The target was a cupin domain-containing protein from Phenylobacterium.

Target sequence: MAHLAVKNVSTLNLASLAQELSGAWGRSVLGDVGGVKLKLFRTDGQGLDPEVHEDWAEALLMVEGDLTLVLDGEDVRLSAGDLQLIPAGCVHAIRPGAKAAFLLFDPEP

Starting nanobody, numbered sequentially along the chain: QVQLVESGGGLVQAGGTLKLSCAASGSLFDFGTVAWYRQAPGKQRELVASIPGRGTLYYADSVKGRFTISKDNAENTLYLRMNSLKPEDTAVYYCKAQLRGSFNIDGYWGQGTQVTVSS

Predicted starting complex, target first:
Amino acid sequence: MAHLAVKNVSTLNLASLAQELSGAWGRSVLGDVGGVKLKLFRTDGQGLDPEVHEDWAEALLMVEGDLTLVLDGEDVRLSAGDLQLIPAGCVHAIRPGAKAAFLLFDPEP
Amino acid sequence: QVQLVESGGGLVQAGGTLKLSCAASGSLFDFGTVAWYRQAPGKQRELVASIPGRGTLYYADSVKGRFTISKDNAENTLYLRMNSLKPEDTAVYYCKAQLRGSFNIDGYWGQGTQVTVSS
């Protein structure tokens, strides 16, 4: 039986933290769980040009607002509470005009 | 500060070949991903091809088999060889050197080079 010391850890409120980020793609790395980085992002009108990761998938959890994610050319409208997987090899972008914050699960090596 | 300068664009007939170059003032090895994008009039910028710092190269379906991306770290130059050009390849082509990280808008863009493919 393994003995673990329980450490005090801060509880994070994602919406409150997101308000402290710049609307110009402000970001904060909140932690790392098993090699997956938890990154909080905020955008107030800027989109994201297309990108792709052939070798890993990502997940995007909407915290506040709405955005349109483009997955392999198809629009997907996301709102707070939605979780979207972005498979490896899937070209993805965000259309301009979003006022939103989201948590990215990023296993980038 | 890193600067990227594209060259090699121009007017070419359909079926022709062009080779684009992107000269960097700093080492391309220091970036996570180097890529070519293009933007046709009235359209959104699209990713054409990329070389990640580690892992598998990407090519857009519309250019697979016709375009080849490569880089020369000693010369700090990124290339795009474009064969069998079609009128739909007409666009301004941009090179980008991206810092590491997903959803990373940090990086450097070139000013673009025009490619025009006539029928």
């Amino acid at each position: 039986m393994a003995h673990l010391a329980v450490k005090n850890v801060s509880t994070l409120n994602l919406a409150s933290l997101a308000q402290e980020l710049s609307g110009a793609w402000g970001r904060s790395v909140l932690g790392d769980v098993g090699g997956v980085k938890l990154k909080l992002f905020r955008t107030d009108g800027q989109g994201l040009d297309p990108e792709v990761h052939e070798d890993w998938a990502e997940a995007l959890l909407m915290v506040e607002g709405d955005l349109t994610l483009v997955l392999d050319g198809e629009d997907v409208r996301l709102s707070a509470g939605d979780l979207q997987l972005i498979p490896a090899g899937c070209v993805h972008a965000i259309r301009p005009g979003a006022k939103a914050a989201f948590l990215l699960f990023d296993p980038e090596p | 500060q890193v600067q990227l300068v594209e060259s090699g664009g121009g007017l070419v007939q359909a079926g022709g070949t062009l080779k684009l170059s992107c000269a960097a003032s700093g080492s391309l090895f220091d970036f996570g991903t180097v890529a070519w994008y293009r933007q046709a009039p009235g359209k959104q910028r699209e990713l054409v091809a990329s070389i990640p710092g580690r892992g598998t190269l990407y090519y857009a379906d519309s250019v697979k088999g016709r375009f080849t991306i490569s880089k020369d770290n000693a010369e700090n130059t990124l290339y795009l060889r474009m064969n069998s050009l079609k009128p739909e390849d007409t666009a301004v082509y941009y090179c980008k050197a991206q810092l590491r990280g997903s959803f990373n808008i940090d990086g450097y863009w070139g000013q673009g080079t025009q490619v025009t493919v006539s029928s």

All structures, and all verdicts on whether a change strengthened, weakened or maintained binding, came from computation rather than measurement.

## Step 1: Position 58

The change p.Tyr58Ile replaced a CDR2 tyrosine that lay against target Val52, Glu54 and Val91. It was predicted to be strongly deleterious, so the starting design remained the incumbent. No reliable pose emerged; isoleucine was probably too short to cover the same surface.

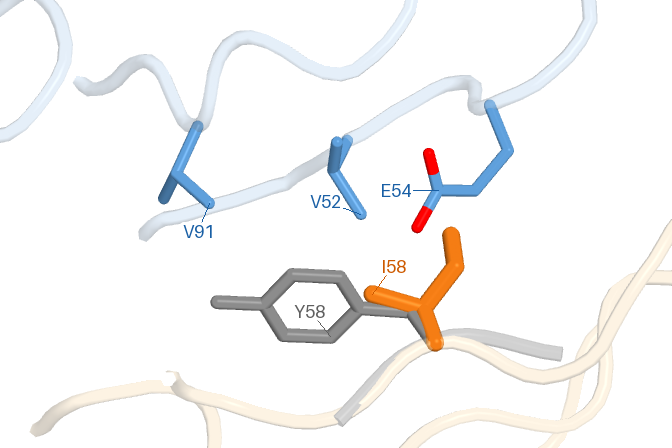
The change p.Tyr58Ile, overlaid on the earlier pose near target Val52, Glu54 and Val91, with the old side chain gray, the new one orange and target residues blue. Here and below, any dashes link polar atoms that lie close in one sampled model; a bond that most other predictions lack is treated as absent in the text.

## Step 2: Positions 101 and 102

In CDR3, p.Gly101Glu accompanied p.Ser102Lys. Gly101 had grazed target Lys39 and Glu108, while Ser102 hydrogen-bonded to target His53, Glu58, Asp106 and Glu108. The variant was a much poorer predicted binder and was discarded. It could not be placed with confidence, perhaps because long side chains crowded a polar site fitted to small ones.

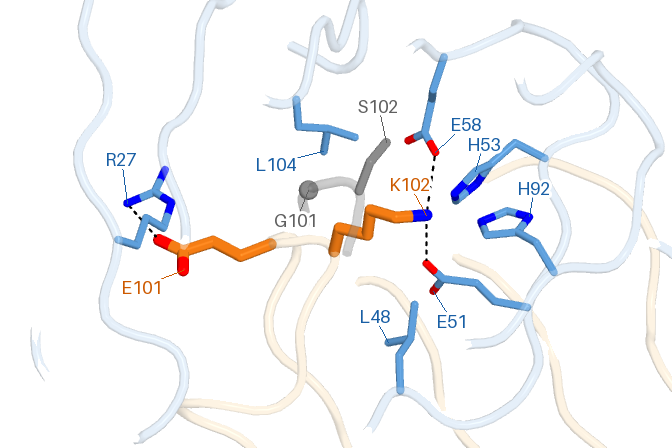
The changes p.Gly101Glu and p.Ser102Lys near target Glu51, His53 and Glu58.

## Step 3: Position 103

Next came p.Phe103Lys. This CDR3 phenylalanine filled a target pocket lined by Phe41, Leu48, Leu60, Ile86, His92, Ile94, Phe102 and Leu104. The change was predicted to be highly deleterious and was dropped. No dependable complex formed, consistent with the cost of burying a charge among mostly nonpolar residues.

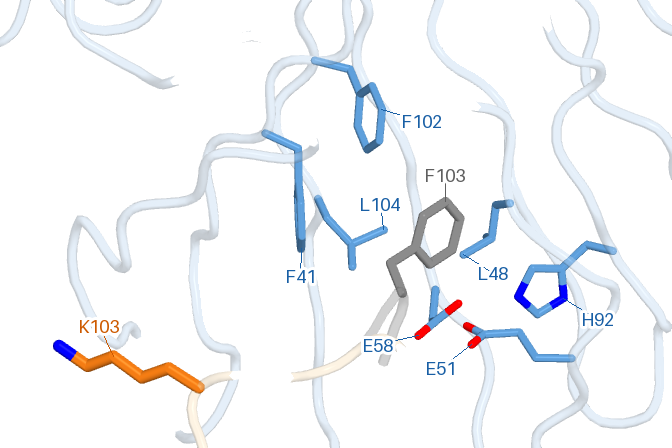
The change p.Phe103Lys, overlaid on the earlier pose near target Phe41, Leu48 and Phe102.

## Step 4: Position 101

Here p.Gly101Tyr altered the glycine that brushed target Lys39 and Glu108. Predicted binding was far poorer, and the incumbent stood. The pose became uncertain, suggesting that the loop needed glycine's small size or backbone freedom.

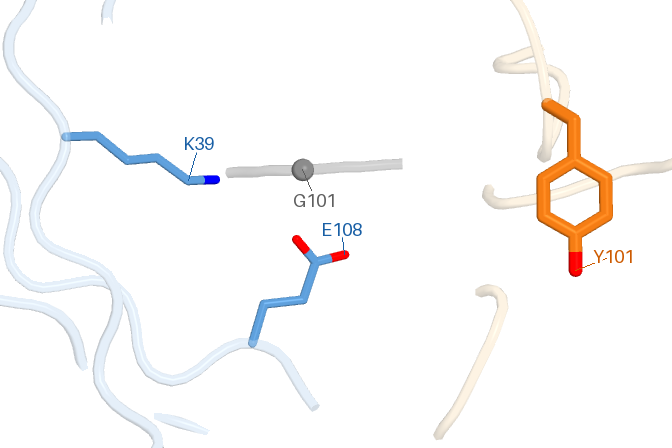
The change p.Gly101Tyr, overlaid on the earlier pose near target Lys39 and Glu108.

## Step 5: Positions 57 and 102

This step paired p.Leu57Val, at a CDR2 residue just reaching target Glu54, with p.Ser102Asp, at the serine bonded to target His53 and its acidic neighbors. The pair was predicted to be strongly deleterious and was set aside. No trustworthy pose resulted. Aspartate may have been repelled by target Glu58, Asp106 and Glu108, though its effect was not isolated.

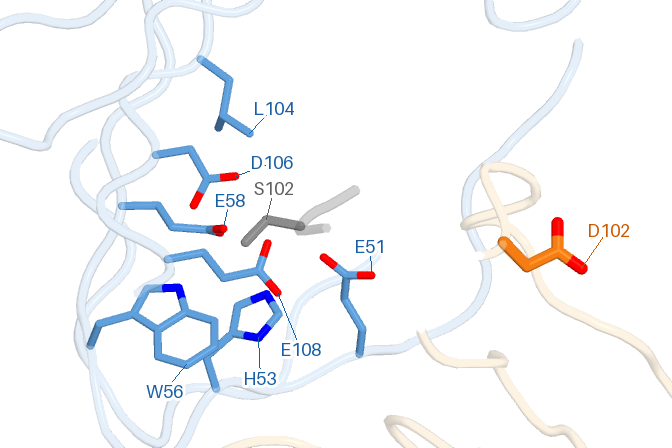
The change p.Ser102Asp, overlaid on the earlier pose near target Glu58, Asp106 and Glu108.

## Step 6: Positions 102 and 106

The change p.Ser102Lys returned at the hydrogen-bonding serine, now with p.Asp106Glu, at a CDR3 aspartate salt-bridged to target Arg27. A much poorer predicted binder resulted and was rejected. Its placement was unreliable. Lysine offered a charge complementary to the acidic site, so size was a plausible problem, but the longer glutamate could also have contributed.

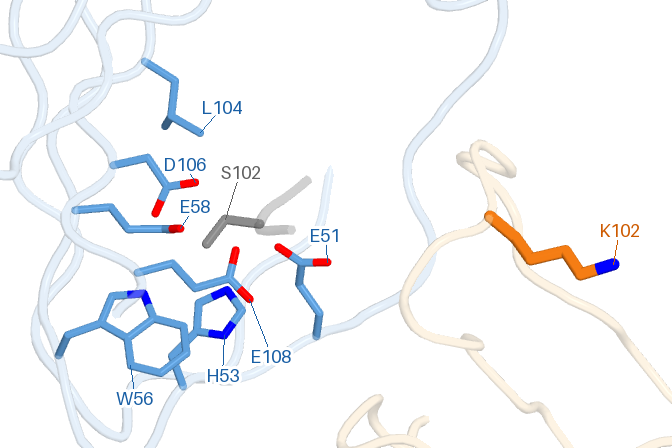
The change p.Ser102Lys, overlaid on the earlier pose near target His53, Glu58 and Asp106.

## Step 7: Positions 103 and 105

Together, p.Phe103Trp and p.Ile105Trp enlarged the pocket residue and a CDR3 neighbor resting on target Trp25. They were predicted to be severely deleterious, and neither was kept. With no credible pose to inspect, overfilling at either position remained a possible explanation.

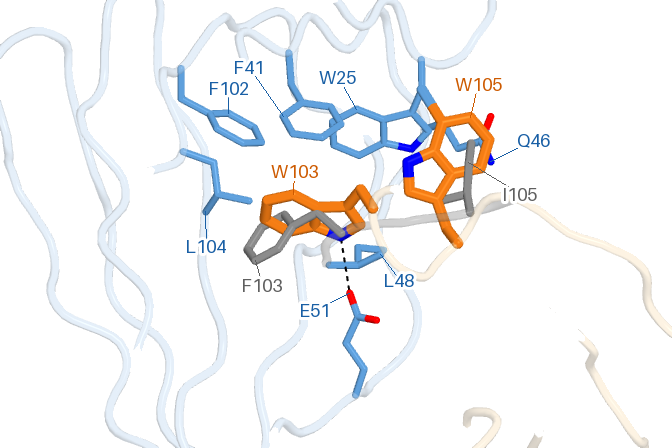
The changes p.Phe103Trp and p.Ile105Trp near target Trp25, Phe41 and Phe102.

## Step 8: Positions 54 and 104

In CDR2, p.Arg54His replaced a residue skimming target Asp55; in CDR3, p.Asn104Asp replaced one skimming target Glu51. The variant was a far poorer predicted binder, leaving the incumbent unchanged. It had no well-defined pose. Such faint contacts explained little, although both changes made the binder less positive beside acidic residues.

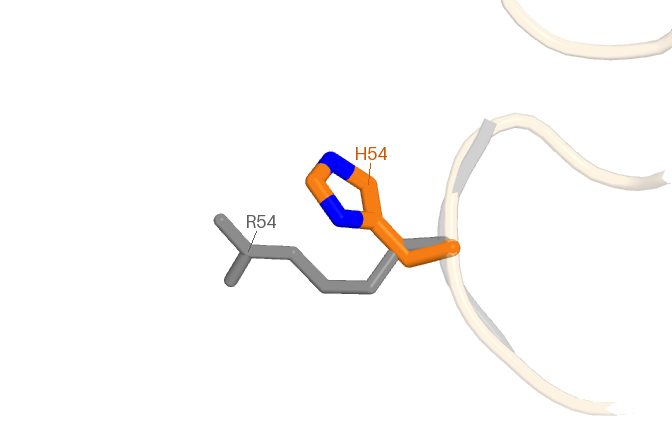
The change p.Arg54His, overlaid on the earlier pose, with no target residue near enough to draw.

## Step 9: Positions 33 and 52

The changes p.Thr33Ile in CDR1 and p.Pro52Ile in CDR2 replaced residues that had no persistent contact with the target. The pair was predicted to be strongly beneficial, and this variant became the incumbent.

Binder Ile33 now rested on target Glu51, and binder Ile52 on target Pro50, Glu51, Val52 and Val91. The pose shifted: framework Tyr37 traded its hydrogen bond to the target Pro50 backbone for one to Asp49, framework Leu47 moved from target Glu51 to Asp49, and binder Thr56 stopped packing against target Glu54. Added nonpolar coverage of this target loop probably drove the gain, though the credit could not be divided.

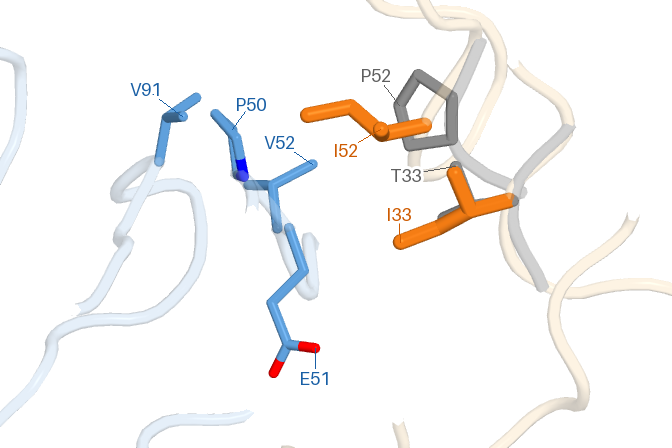
The changes p.Thr33Ile and p.Pro52Ile near target Pro50, Glu51, Val52 and Val91, with the old binder overlaid on the new pose.

## Step 10: Position 99

In CDR3, p.Leu99Pro replaced a leucine with no lasting target contact. The variant was a better predicted binder and took over as incumbent. Pro99 also stayed clear of the target, and binder Ser102 lost its hydrogen bonds to target Asp106 and Glu108. The contacts did not explain the gain; proline may have stiffened the loop in a useful shape.

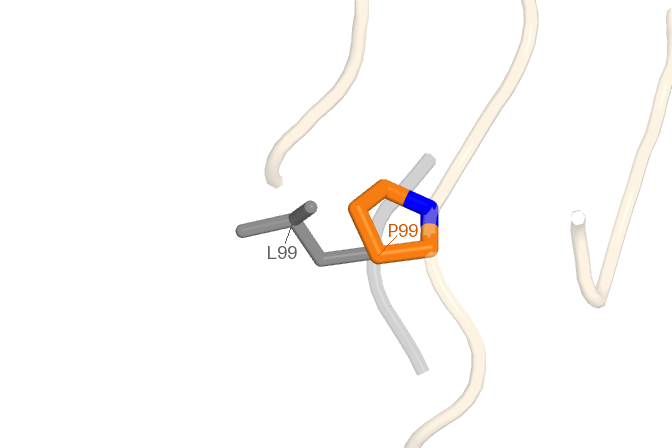
The change p.Leu99Pro, with no target residue near enough to draw.

## Step 11: Position 53

The change p.Gly53Ile altered a CDR2 glycine lying lightly against target Val52 and Glu54. It was predicted to be highly deleterious and was not retained. Ile53 found no stable contact, and binder Arg54 lost its backbone hydrogen bond to target Glu54. Restored links from binder Ser102 to target Asp106 and from binder Asp106 to target Arg27 did not compensate. A branched side chain probably distorted the CDR2 turn.

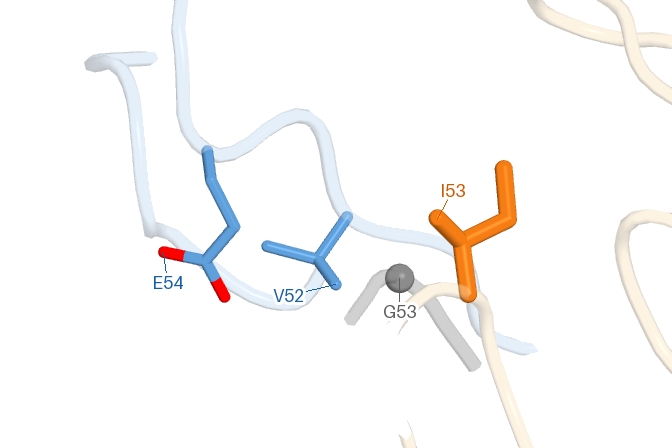
The change p.Gly53Ile near target Val52 and Glu54.

## Step 12: Positions 29, 104 and 105

This step combined p.Phe29Ser, p.Asn104Ser and p.Ile105Arg. Phe29 in CDR1 had no consistent contact, Asn104 grazed target Leu48 and Glu51, and Ile105 lay on target Trp25 and Gln46. The combination was predicted to be beneficial and became the incumbent.

Ser29 remained off the interface and Ser104 touched it only lightly. Arg105 kept the packing and added a hydrogen bond to the target Gly47 backbone. Arginine's long stem and polar tip plausibly suited this site, but no change was tested alone.

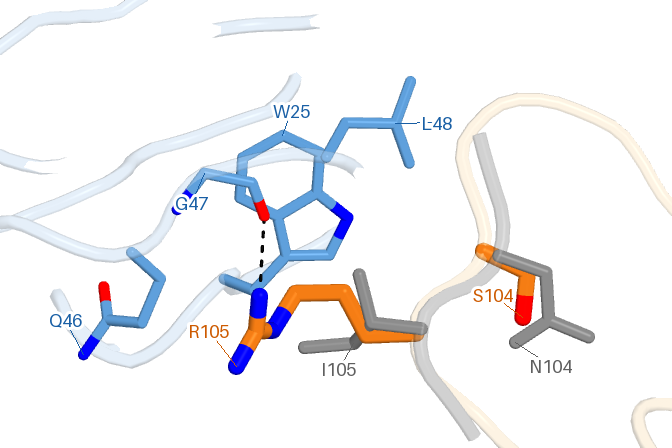
The changes p.Ile105Arg and p.Asn104Ser near target Trp25, Gln46, Gly47 and Leu48.

## Step 13: Positions 33, 58 and 102

The changes were p.Ile33Leu, p.Tyr58Phe and p.Ser102Arg. Ile33 had leaned on target Glu51, Tyr58 on target Pro50, and Ser102 had hydrogen-bonded to target Glu51, His53 and Glu58. This far poorer predicted binder was discarded. No convincing pose was found. Arginine in place of the small serine was the most drastic change, and thus the likeliest cause.

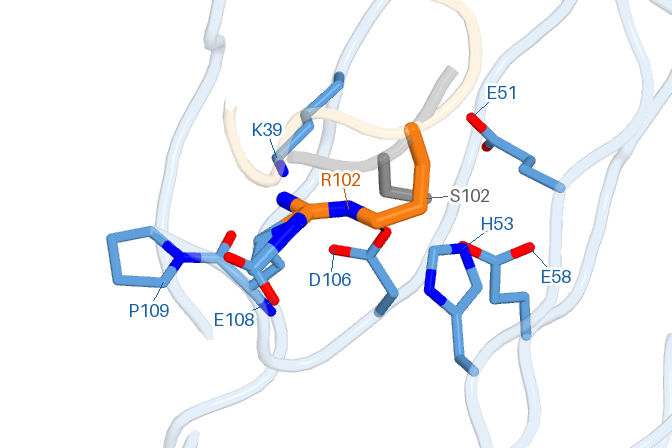
The change p.Ser102Arg near target Glu51, His53 and Glu58.

## Step 14: Positions 56, 58 and 105

Here p.Thr56Asp, p.Tyr58Lys and p.Arg105Trp came together. Thr56 had brushed target Val91, Tyr58 had covered target Pro50, and Arg105 had engaged target Trp25, Gln46 and Gly47. The set was predicted to be strongly deleterious and was dropped. The binding mode was unresolved. New charges beside nonpolar residues, or tryptophan's bulk, could each have been responsible.

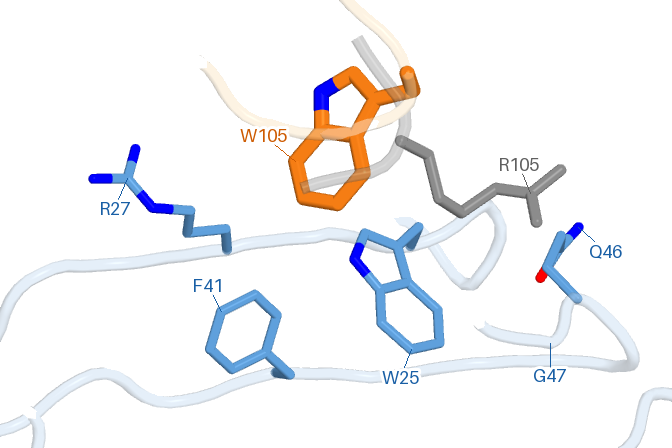
The change p.Arg105Trp, overlaid on the earlier pose near target Trp25, Gln46 and Gly47.

## Step 15: Position 58

The change p.Tyr58Ile was tried again, with the tyrosine now packed against target Pro50. It was predicted to be neutral, so the incumbent kept Tyr58. Isoleucine preserved the contact. Since binder Ile52 now covered target Val52 and Val91, the ring was probably less needed than in step 1. The cost of a change depended on its surroundings.

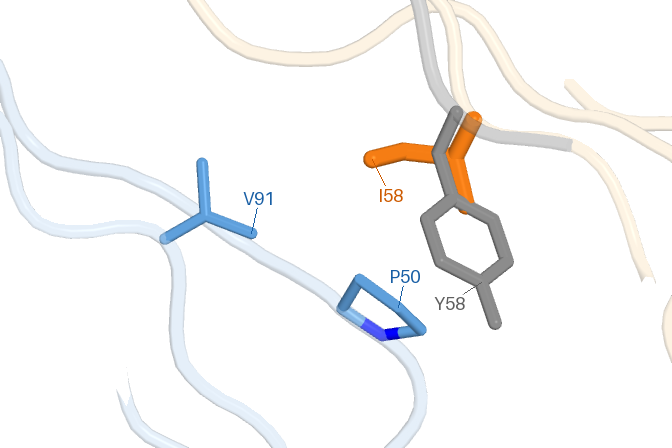
The change p.Tyr58Ile near target Pro50 and Val91.

## Step 16: Positions 52, 104 and 105

The change p.Ile52Phe joined the reversions p.Ser104Asn and p.Arg105Ile. Ile52 had spanned target Pro50, Glu51, Val52 and Val91; Ser104 had made only glancing contacts, and Arg105 had engaged target Trp25, Gln46 and Gly47. The result was a much poorer predicted binder, which was rejected.

Phe52 missed target Val91, Asn104 remained peripheral, and Ile105 retained only target Trp25. Binder Ser102 regained its bond to target Asp106, but the losses at positions 52 and 105 probably outweighed it.

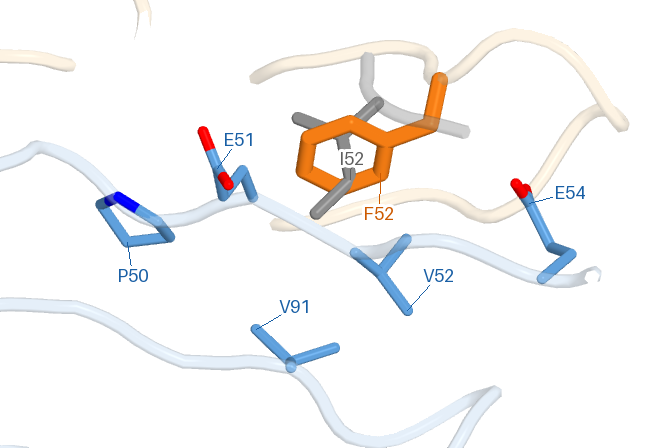
The change p.Ile52Phe near target Pro50, Glu51, Val52 and Val91.

## Step 17: Position 103

With p.Phe103Ser, a small polar residue replaced the pocket phenylalanine, whose backbone also hydrogen-bonded to target Trp25 and Glu51. The change was predicted to be severely deleterious and was abandoned. No secure pose remained, presumably because serine left the pocket largely empty.

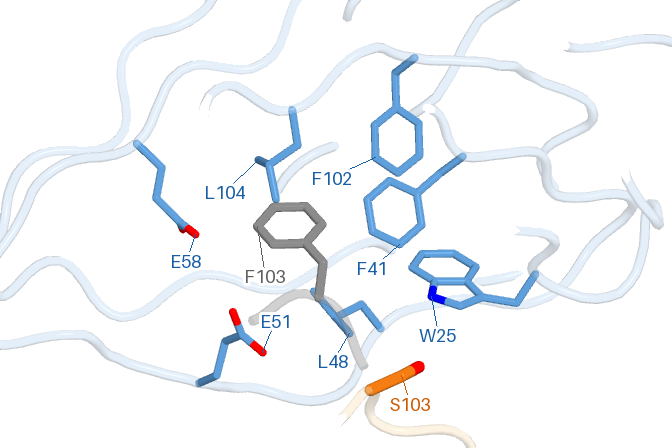
The change p.Phe103Ser, overlaid on the earlier pose near target Phe41, Leu48 and Phe102.

## Step 18: Positions 54 and 104

This step joined p.Arg54Tyr with p.Ser104Asp. Arg54 had packed and backbone-bonded against target Glu54 and salt-bridged to target Asp55; Ser104 had grazed target Trp25, Leu48 and Glu51. The variant was a poorer predicted binder, and the incumbent stayed.

Tyr54 kept the Glu54 contacts and lay against Asp55, but a hydrogen bond replaced the salt bridge. Asp104 paired with target Arg27, while binder Ile33 lost target Glu51. The new ion pair apparently did not repay these losses.

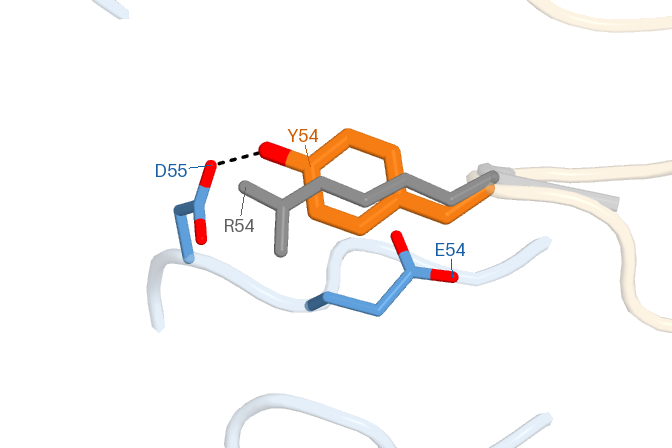
The change p.Arg54Tyr near target Glu54 and Asp55.

## Step 19: Positions 33 and 105

The changes p.Ile33Ala and p.Arg105Met replaced the isoleucine on target Glu51 and the arginine at target Trp25, Gln46 and Gly47. They were predicted to be deleterious and were not adopted. Ala33 lost steady contact, and Met105 held only Trp25. Binder Ser104 gained a backbone hydrogen bond to target Glu51, probably too little to offset the lost packing and the bond to Gly47.

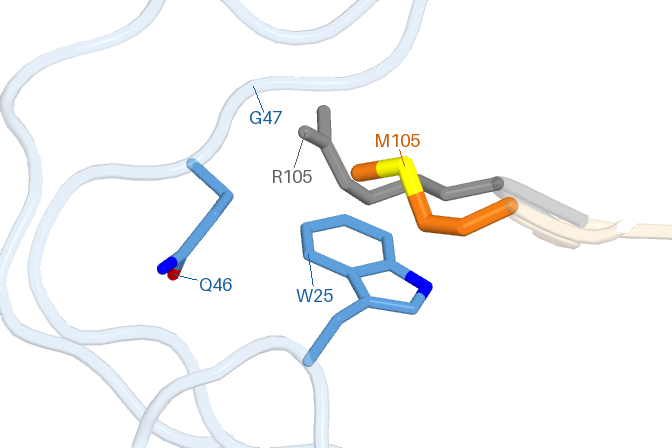
The change p.Arg105Met near target Trp25, Gln46 and Gly47.

## What the predictions favored

The best design came from step 12 and carried p.Phe29Ser, p.Thr33Ile, p.Pro52Ile, p.Leu99Pro, p.Asn104Ser and p.Ile105Arg. It was a far better predicted binder than the start, with a confidently modelled interface.

Final sequence: QVQLVESGGGLVQAGGTLKLSCAASGSLSDFGIVAWYRQAPGKQRELVASIIGRGTLYYADSVKGRFTISKDNAENTLYLRMNSLKPEDTAVYYCKAQPRGSFSRDGYWGQGTQVTVSS

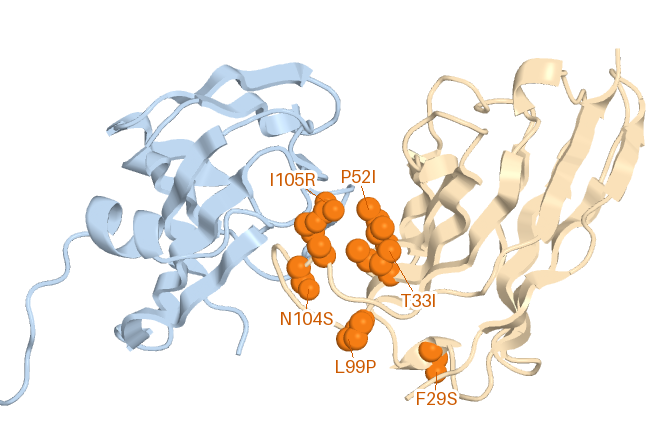
The whole final complex, with the target pale blue, the binder pale orange and side chains differing from the start as orange spheres.

The predictions favored an anchor of binder Phe103 in the target's hydrophobic pocket, with small, polar Ser102 beside it bonding to target Glu51, His53 and Glu58. Along the target loop from Asp49 to Val52, they favored nonpolar packing by binder Ile33 and Ile52, supported by framework Tyr37 and Leu47; position 58 then accepted tyrosine or isoleucine. The preferred designs had arginine at binder position 54, facing target Asp55, and at 105, lying on target Trp25 and reaching the Gly47 backbone. Proline was favored at binder position 99 despite making no steady contact.

The predictions argued against lysine or serine at binder position 103 and against bulky replacements for Gly53 or Gly101. Charged residues at 102 and tryptophan at 103 or 105 also looked best avoided, although they were tested only alongside other changes.